User: The target is a bacterial peptidyl-prolyl cis-trans isomerase: MQAEIHTEKGLMKVDFYSDDAPNTVKNFTDLAKKGFYDGLTFHRVIPDFVIQGGCPNGTGTGGPGYHIDCETKGENQYHDRGVLSMAHAGLNTGGSQFFVCHSRTNTAHLDGKHTCFGKVTEGLDVIDAIEAGDKIEKIVVVE

The starting design is a 63-residue minibinder: PHYLRIIFKHVAKKEGLSKKEAKKYYPYFVKLMEQLEKKGIGSIYLVISDKELLKLIKEVAKQ

Modelled complex:
């Protein structure tokens, strides 16, 4: 299963880790299919660390009204460059917010703590071009 | 760790801290992260706003 994340800076193609994180992948793709992410932003961009988005209020404090459990036990649970991972709740946020890793050097400490649910396979340069406030125009789920 | 310096530099810039203020508060950010790690809360900076994170850092500095 794959997705396309469409932004003003370009397209990121994503291959999902459906075996590692079946519930996380289902949640993300269900939200994408109903247009939940359409027009939301990458509200937090920290160079050499992550681009973070998917918050319905654009502040980092919102979510879809529910939480999902972490799925951190699979074979692909490494925060490599281009990996998509969940920003999970510790303060009543999560369920929709995700981040994309810039550099493993600064994200490796997240291994085992956040669910890695996919990886950017095309458009890695888009990760570097995203700026805070840039919109997620749409997320298209493929198969 | 270097990732904490990157994160805090971003927070300090976004919240308008002077270089003197940033130098003062960085050790308390490290201390906050160590305290939260012991409680199993590893990545608070991915969950709360920059403003709320700075507020927590300043509370640690008052301890």
């Amino acid at each position: 299963m794959q997705a396309e994340i469409h932004t003003e800076k370009g397209l990121m193609k994503v291959d999902f880790y459906s075996d590692d994180a079946p519930n996380t992948v289902k949640n993300f793709t269900d939200l994408a299919k109903k247009g939940f992410y359409d027009g939301l932003t990458f509200h937090r961009v920290i160079p050499d660390f992550v681009i973070q988005g998917g918050c319905p209020n654009g502040t980092g404090t919102g979510g879809p009204g529910y939480h999902i459990d972490c799925e951190t036990k699979g074979e692909n649970q490494y925060h490599d460059r281009g990996v998509l991972s969940m920003a999970h709740a510790g303060l009543n946020t999560g369920g929709s917010q995700f981040f994309v890793c810039h550099s493993r050097t600064n994200t490796a400490h997240l291994d085992g703590k956040h669910t890695c649910f996919g990886k950017v396979t095309e458009g890695l340069d888009v990760i570097d071009a995203i700026e805070a406030g840039d919109k997620i125009e749409k997320i298209v789920v493929v198969e | 760790p270097h990732y904490l310096r990157i994160i805090f530099k971003h927070v300090a810039k976004k919240e308008g801290l002077s270089k003197k203020e940033a130098k003062k508060y960085y050790p308390y950010f490290v201390k906050l992260m160590e305290q939260l790690e012991k409680k199993g809360i590893g990545s608070i900076y991915l969950v709360i706003s920059d403003k709320e994170l700075l507020k927590l850092i300043k509370e640690v500095a008052k301890q």

Where do they meet?

Expert: A binder loop sets Leu46 among the target's Phe49, Phe99, Leu110 and His114, a largely hydrophobic pocket. The binder's first helix lies against target Ile46, Phe49, Asn106 and His109, while its Glu37 and Asp50 form salt bridges with target Lys113 and Arg44, respectively. All structures and outcomes here are computed, not measured, and may be mistaken.

User: What does swapping binder Leu46 to Phe do?

Expert: It scores above the start and becomes the template, the best design so far, on which the next step builds. Phe keeps leucine's pocket contacts and backbone hydrogen bond to target Gln52, and adds packing against Gln52 and Ala87. The broad ring probably fills this aromatic pocket more fully.

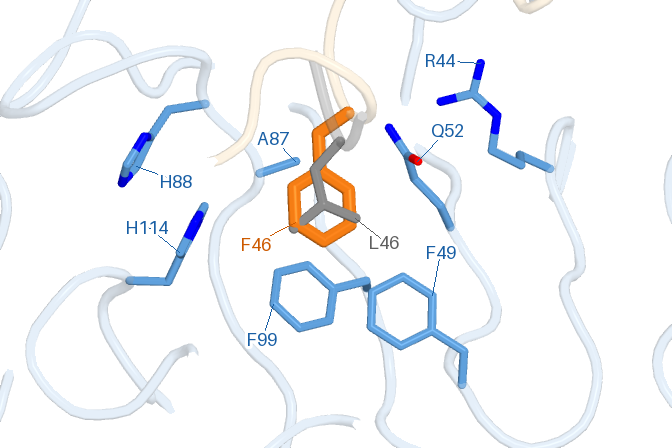
Binder Leu46 to Phe, with the old side chain gray, the new one orange, and target residues, including Phe49, Gln52 and Phe99, blue. Dashes in these pictures mark polar contacts in a single prediction; the text follows the consensus of the predictions, so the two can differ.

User: And Ser43 to Trp with Val47 to Thr, in the same loop?

Expert: The pair scores below the template. Ser43's hydrogen bond to target His114 disappears, and Trp only grazes that residue and His88. Thr47 meets target His88 and Ala89 as valine does, but is more polar. Either swap could be responsible.

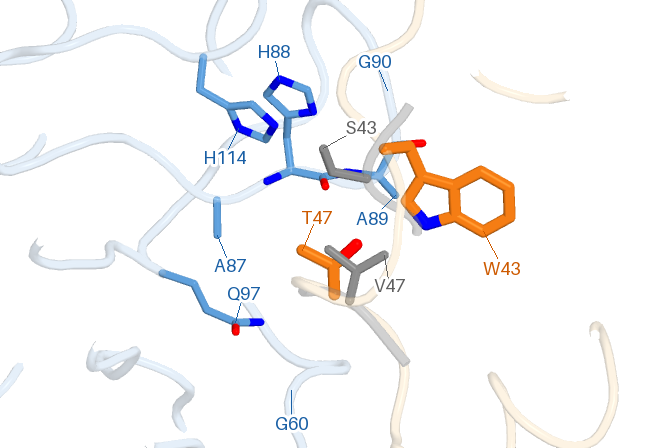
Binder Ser43 to Trp and Val47 to Thr, with target His88, Ala89 and His114.

User: What about His10 to Tyr, in the binder's first helix, with Phe46 to Lys?

Expert: This step scores far below the template. No reliable placement is predicted, so the new contacts are unknown. Putting a charge in the hydrophobic pocket is a plausible cause, but replacing His10, which rests on target Ile46, may also matter.

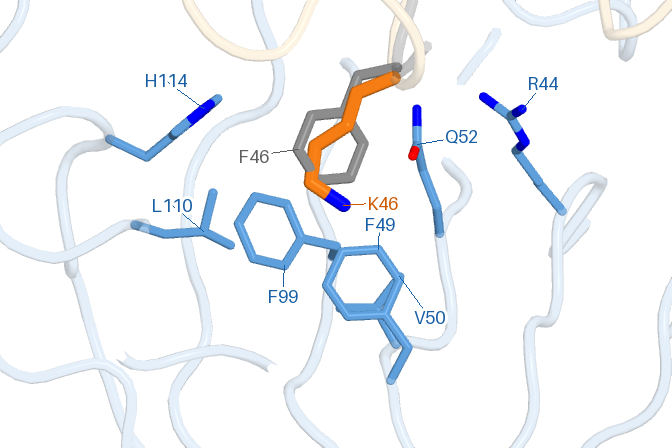
Binder Phe46 to Lys, with target Phe49, Phe99 and Leu110.

User: How does Ile48 to Glu fare in the binder's loop?

Expert: It lands far below the template. Ile48's backbone hydrogen-bonds to target Arg44, whereas Glu loses that bond and merely brushes target Gly60. Since the bond comes from the backbone, the side chain may help shape the loop.

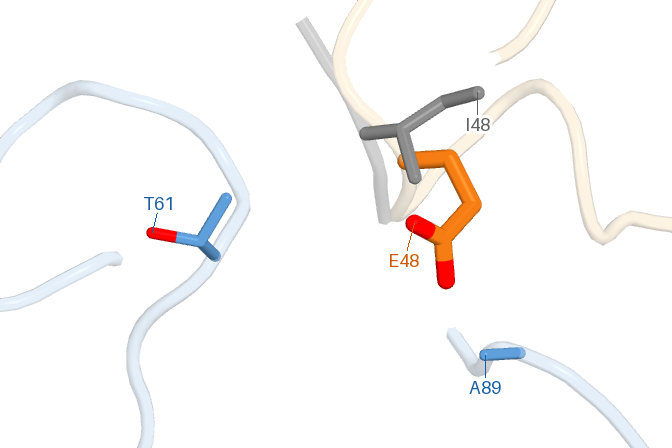
Binder Ile48 to Glu, with target Thr61 and Ala89.

User: And binder Phe46 to Val?

Expert: Valine scores far below the template. It still touches target Phe49 and His114 but loses Gln52, Ala87, Phe99 and Leu110, apparently too short to fill the pocket. Binder Ile6 also loses its packing on target Asn106, and Ile48 its bond to Arg44.

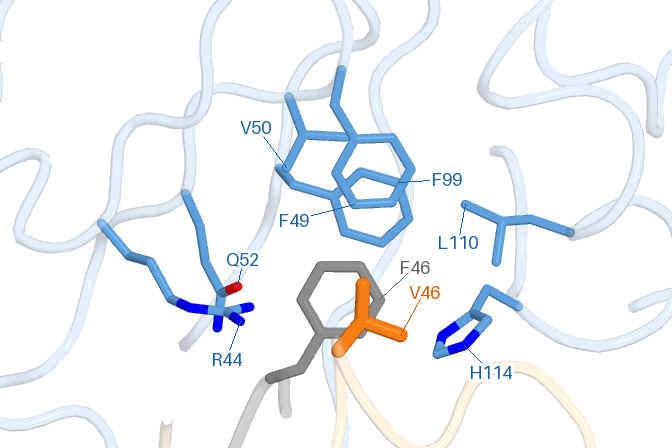
Binder Phe46 to Val, with target Phe49, Phe99 and His114.

User: What follows from Met33 to Ile, in the binder's second helix, with Phe46 to Leu?

Expert: Together they score below the template. Neither residue at 33 makes lasting contact with the target. Leu46 gives up the packing on target Gln52 and Ala87, and binder Ile48 loses its bond to Arg44. The first step points to leucine as the cause, though Ile33 could contribute.

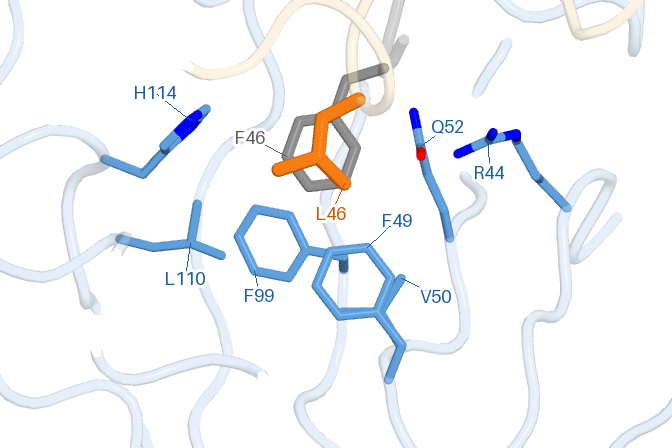
Binder Phe46 to Leu, with target Phe49, Gln52 and Phe99.

User: What about the binder loop's Tyr45 to Asn?

Expert: Asn scores below the template. Its backbone still bonds to target Arg44, but the ring's packing on target Phe49 is gone, which likely explains the drop. Binder Val47 gains contact with target Ala87, while Ile48 loses its bond to Arg44.

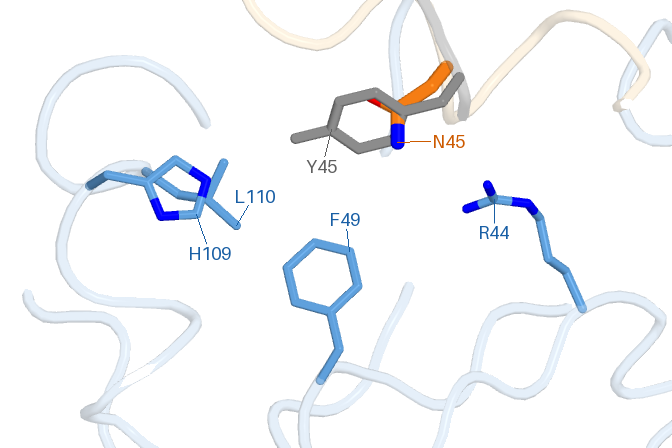
Binder Tyr45 to Asn, with target Arg44, Phe49 and His109.

User: And Tyr3 to Trp with Asp50 to Tyr, in the binder's first and third helices?

Expert: This combination scores above the template, so both swaps join Phe46. Trp3 lies against target Asn106 and His109 as tyrosine does, with a larger ring. Tyr50 trades a salt bridge for packing on target Arg44, whose flat, charged end can suit an aromatic face. Hydrogen bonds appear from binder His10 to target Val45's backbone and from binder Phe46's backbone to Arg44, while binder Ile6 stops packing on Asn106. Neither swap can take the credit alone.

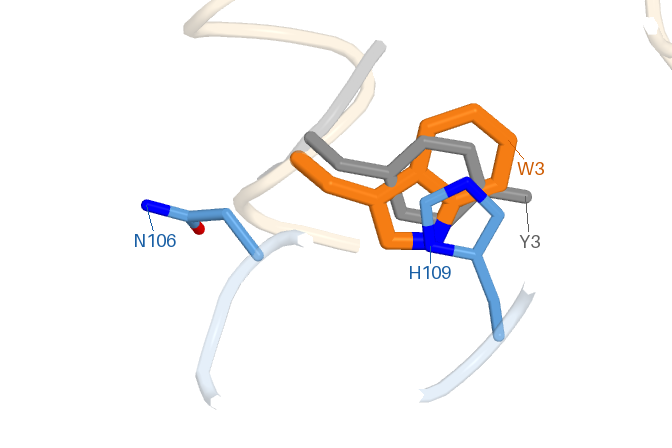
Binder Tyr3 to Trp, with target Asn106 and His109.

User: What does binder His2 to Arg do?

Expert: It scores about level with the template, which keeps His2. At this tip of the first helix, either side chain only skims target Asn106.

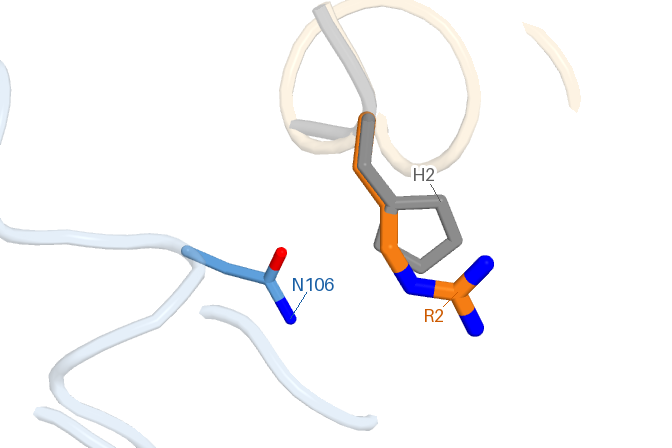
Binder His2 to Arg, with target Asn106.

User: And Ile7 to Trp, further along that helix?

Expert: That scores far below the template. Ile7 rests on target Phe49, and Trp reaches target Arg44 and Ile46 as well. Binder Ser43 gains contact with target His88, but binder Phe46 loses Phe49. The bulky ring may disturb how the loop sits in the pocket.

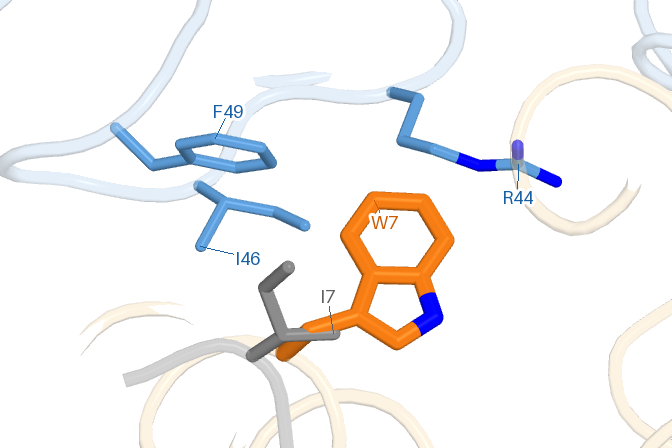
Binder Ile7 to Trp, with target Arg44, Ile46 and Phe49.

User: How about the binder loop's Ile44 to Val?

Expert: The two score about the same, and Ile44 stays. Both make only glancing contact with target Ala89, so trimming a carbon seems to matter little.

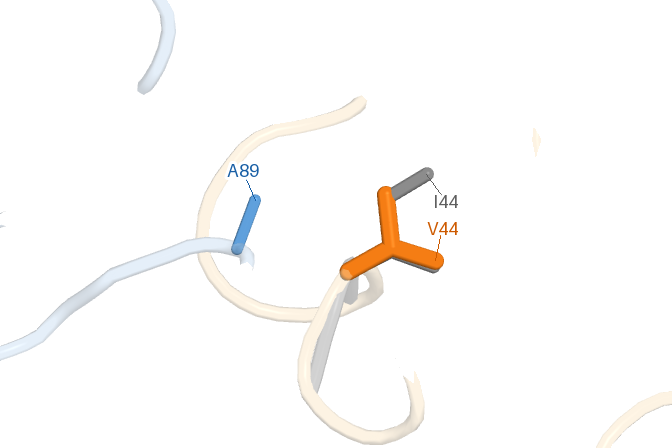
Binder Ile44 to Val, with target Ala89.

User: What about binder Phe46 to Leu alone, on this template?

Expert: Leucine scores below it. The backbone bonds to target Arg44 and Gln52 survive, as does packing on Gln52 and Phe99, but contacts with Phe49, Ala87, Leu110 and His114 go. Binder Val47 also loses target His88. This suggests that filling the pocket matters even with those bonds intact.

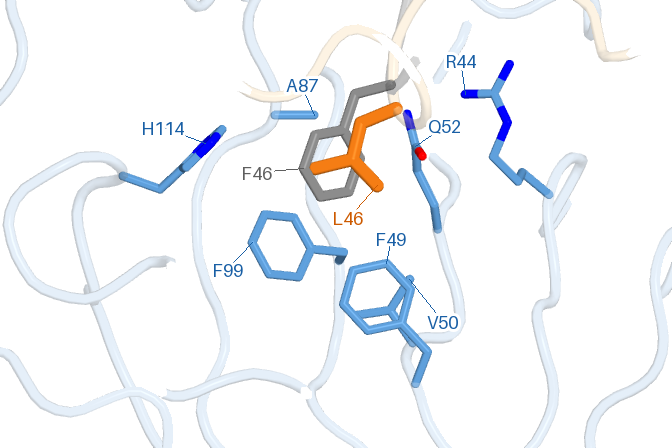
Binder Phe46 to Leu, with target Phe49, Ala87 and Phe99.

User: And binder Tyr50 to Met?

Expert: Met scores roughly even with the template, so Tyr50 remains. Packing on target Arg44 fades to a light touch and binder His10 loses its bond to target Val45, while binder Ile6 regains target Asn106. A ring at 50 appears dispensable.

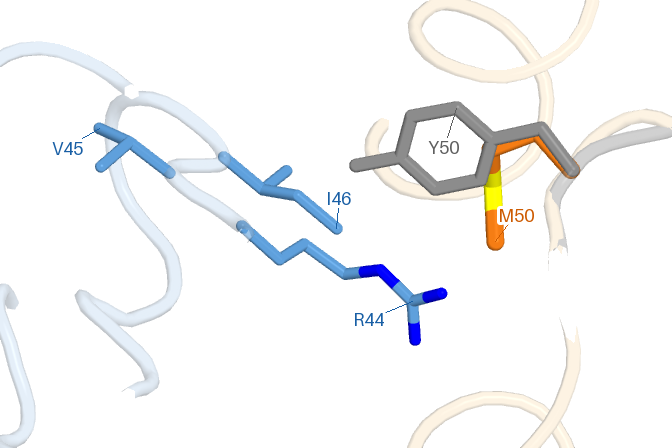
Binder Tyr50 to Met, with target Arg44, Val45 and Ile46.

User: What does Ile6 to Thr do in the binder's first helix?

Expert: It scores above the template and is carried forward. Ile6 only brushes Asn106 and the stretch from Ile46 to Phe49 on the target. Thr both packs against Asn106 and hydrogen-bonds to it, and binder Ser43 gains contact with target Ala89. A small side chain with a hydroxyl probably suits that amide better.

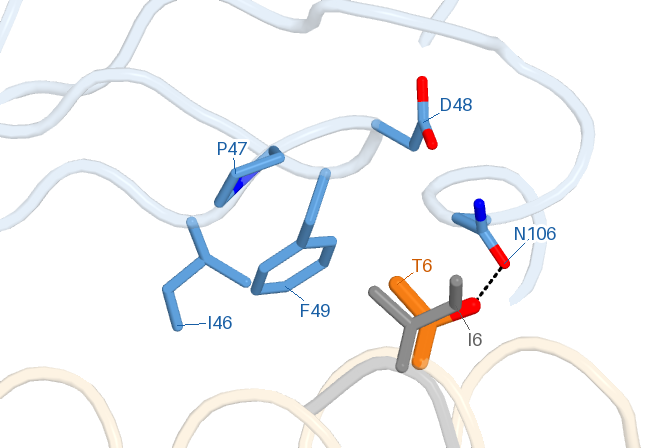
Binder Ile6 to Thr, with target Asp48, Phe49 and Asn106.

User: And binder Ile7 to Met?

Expert: This swap scores far below the new template. Met keeps target Phe49 and adds target Ile46, yet binder Phe46 loses its Phe49 contact and Arg44 bond, and binder Ser43 loses Ala89. As with Trp, a longer side chain seems to unsettle the loop.

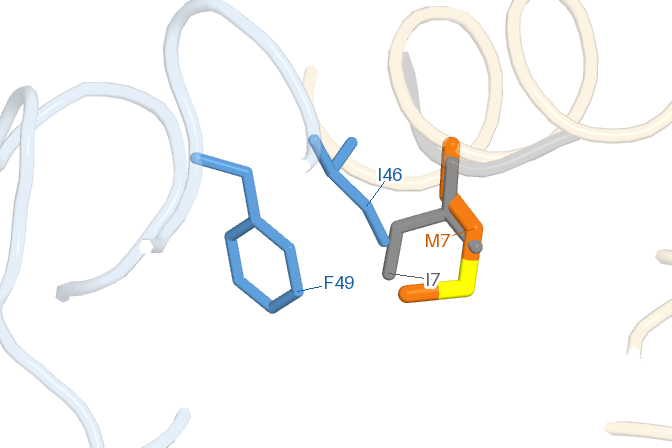
Binder Ile7 to Met, with target Ile46 and Phe49.

User: What about binder Ile7 to His?

Expert: Histidine also scores far below the template. It leaves target Phe49 to touch Ile46 and hydrogen-bond to Arg44. Meanwhile, binder Phe46 and Ile48 lose their backbone bonds to Arg44, and Ser43 loses target Ala89. His may compete with the loop for that arginine.

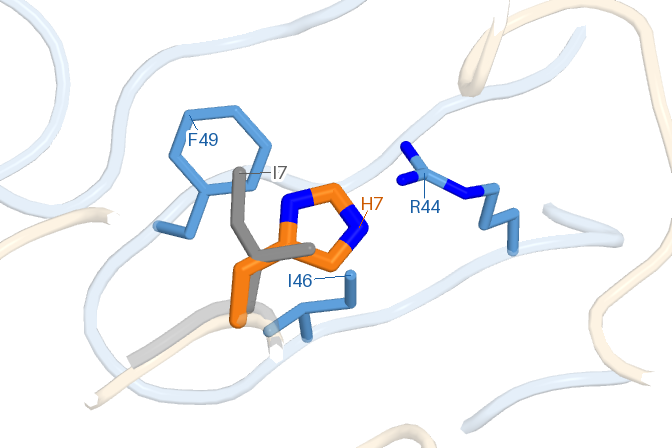
Binder Ile7 to His, with target Arg44, Ile46 and Phe49.

User: Which design is best overall?

Expert: The one carrying Tyr3 to Trp, Ile6 to Thr, Leu46 to Phe and Asp50 to Tyr: PHWLRTIFKHVAKKEGLSKKEAKKYYPYFVKLMEQLEKKGIGSIYFVISYKELLKLIKEVAKQ

It scores far above the start, and its interface is predicted with confidence.

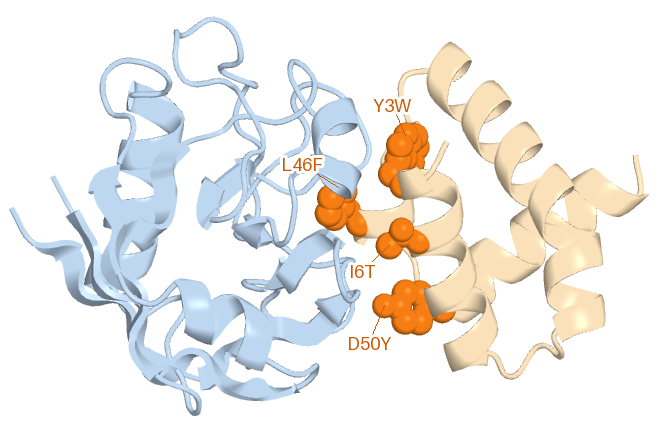
The final complex, target pale blue and binder pale orange, with side chains that differ from the start as orange spheres.

User: What does this target want from a binder?

Expert: The predictions favor Phe at binder position 46 to fill the hydrophobic pocket, with Tyr45 against target Phe49 and Ile48 retained, in a loop whose backbone bonds to target Arg44 and Gln52. On the first helix, they favor compact, branched Ile7 against target Phe49 and a small hydrogen-bonding residue, Thr6, beside target Asn106. Binder Trp3 and Tyr50 help as a pair, though Met serves about as well at 50, and positions 2 and 44 tolerate the swaps tried.

They disfavor smaller aliphatic residues, and probably charge, at binder position 46, along with Asn at 45, Glu at 48, and Trp43 paired with Thr47. They also argue against Trp, Met or His at 7, where new local contacts come with losses in the loop that fills the pocket.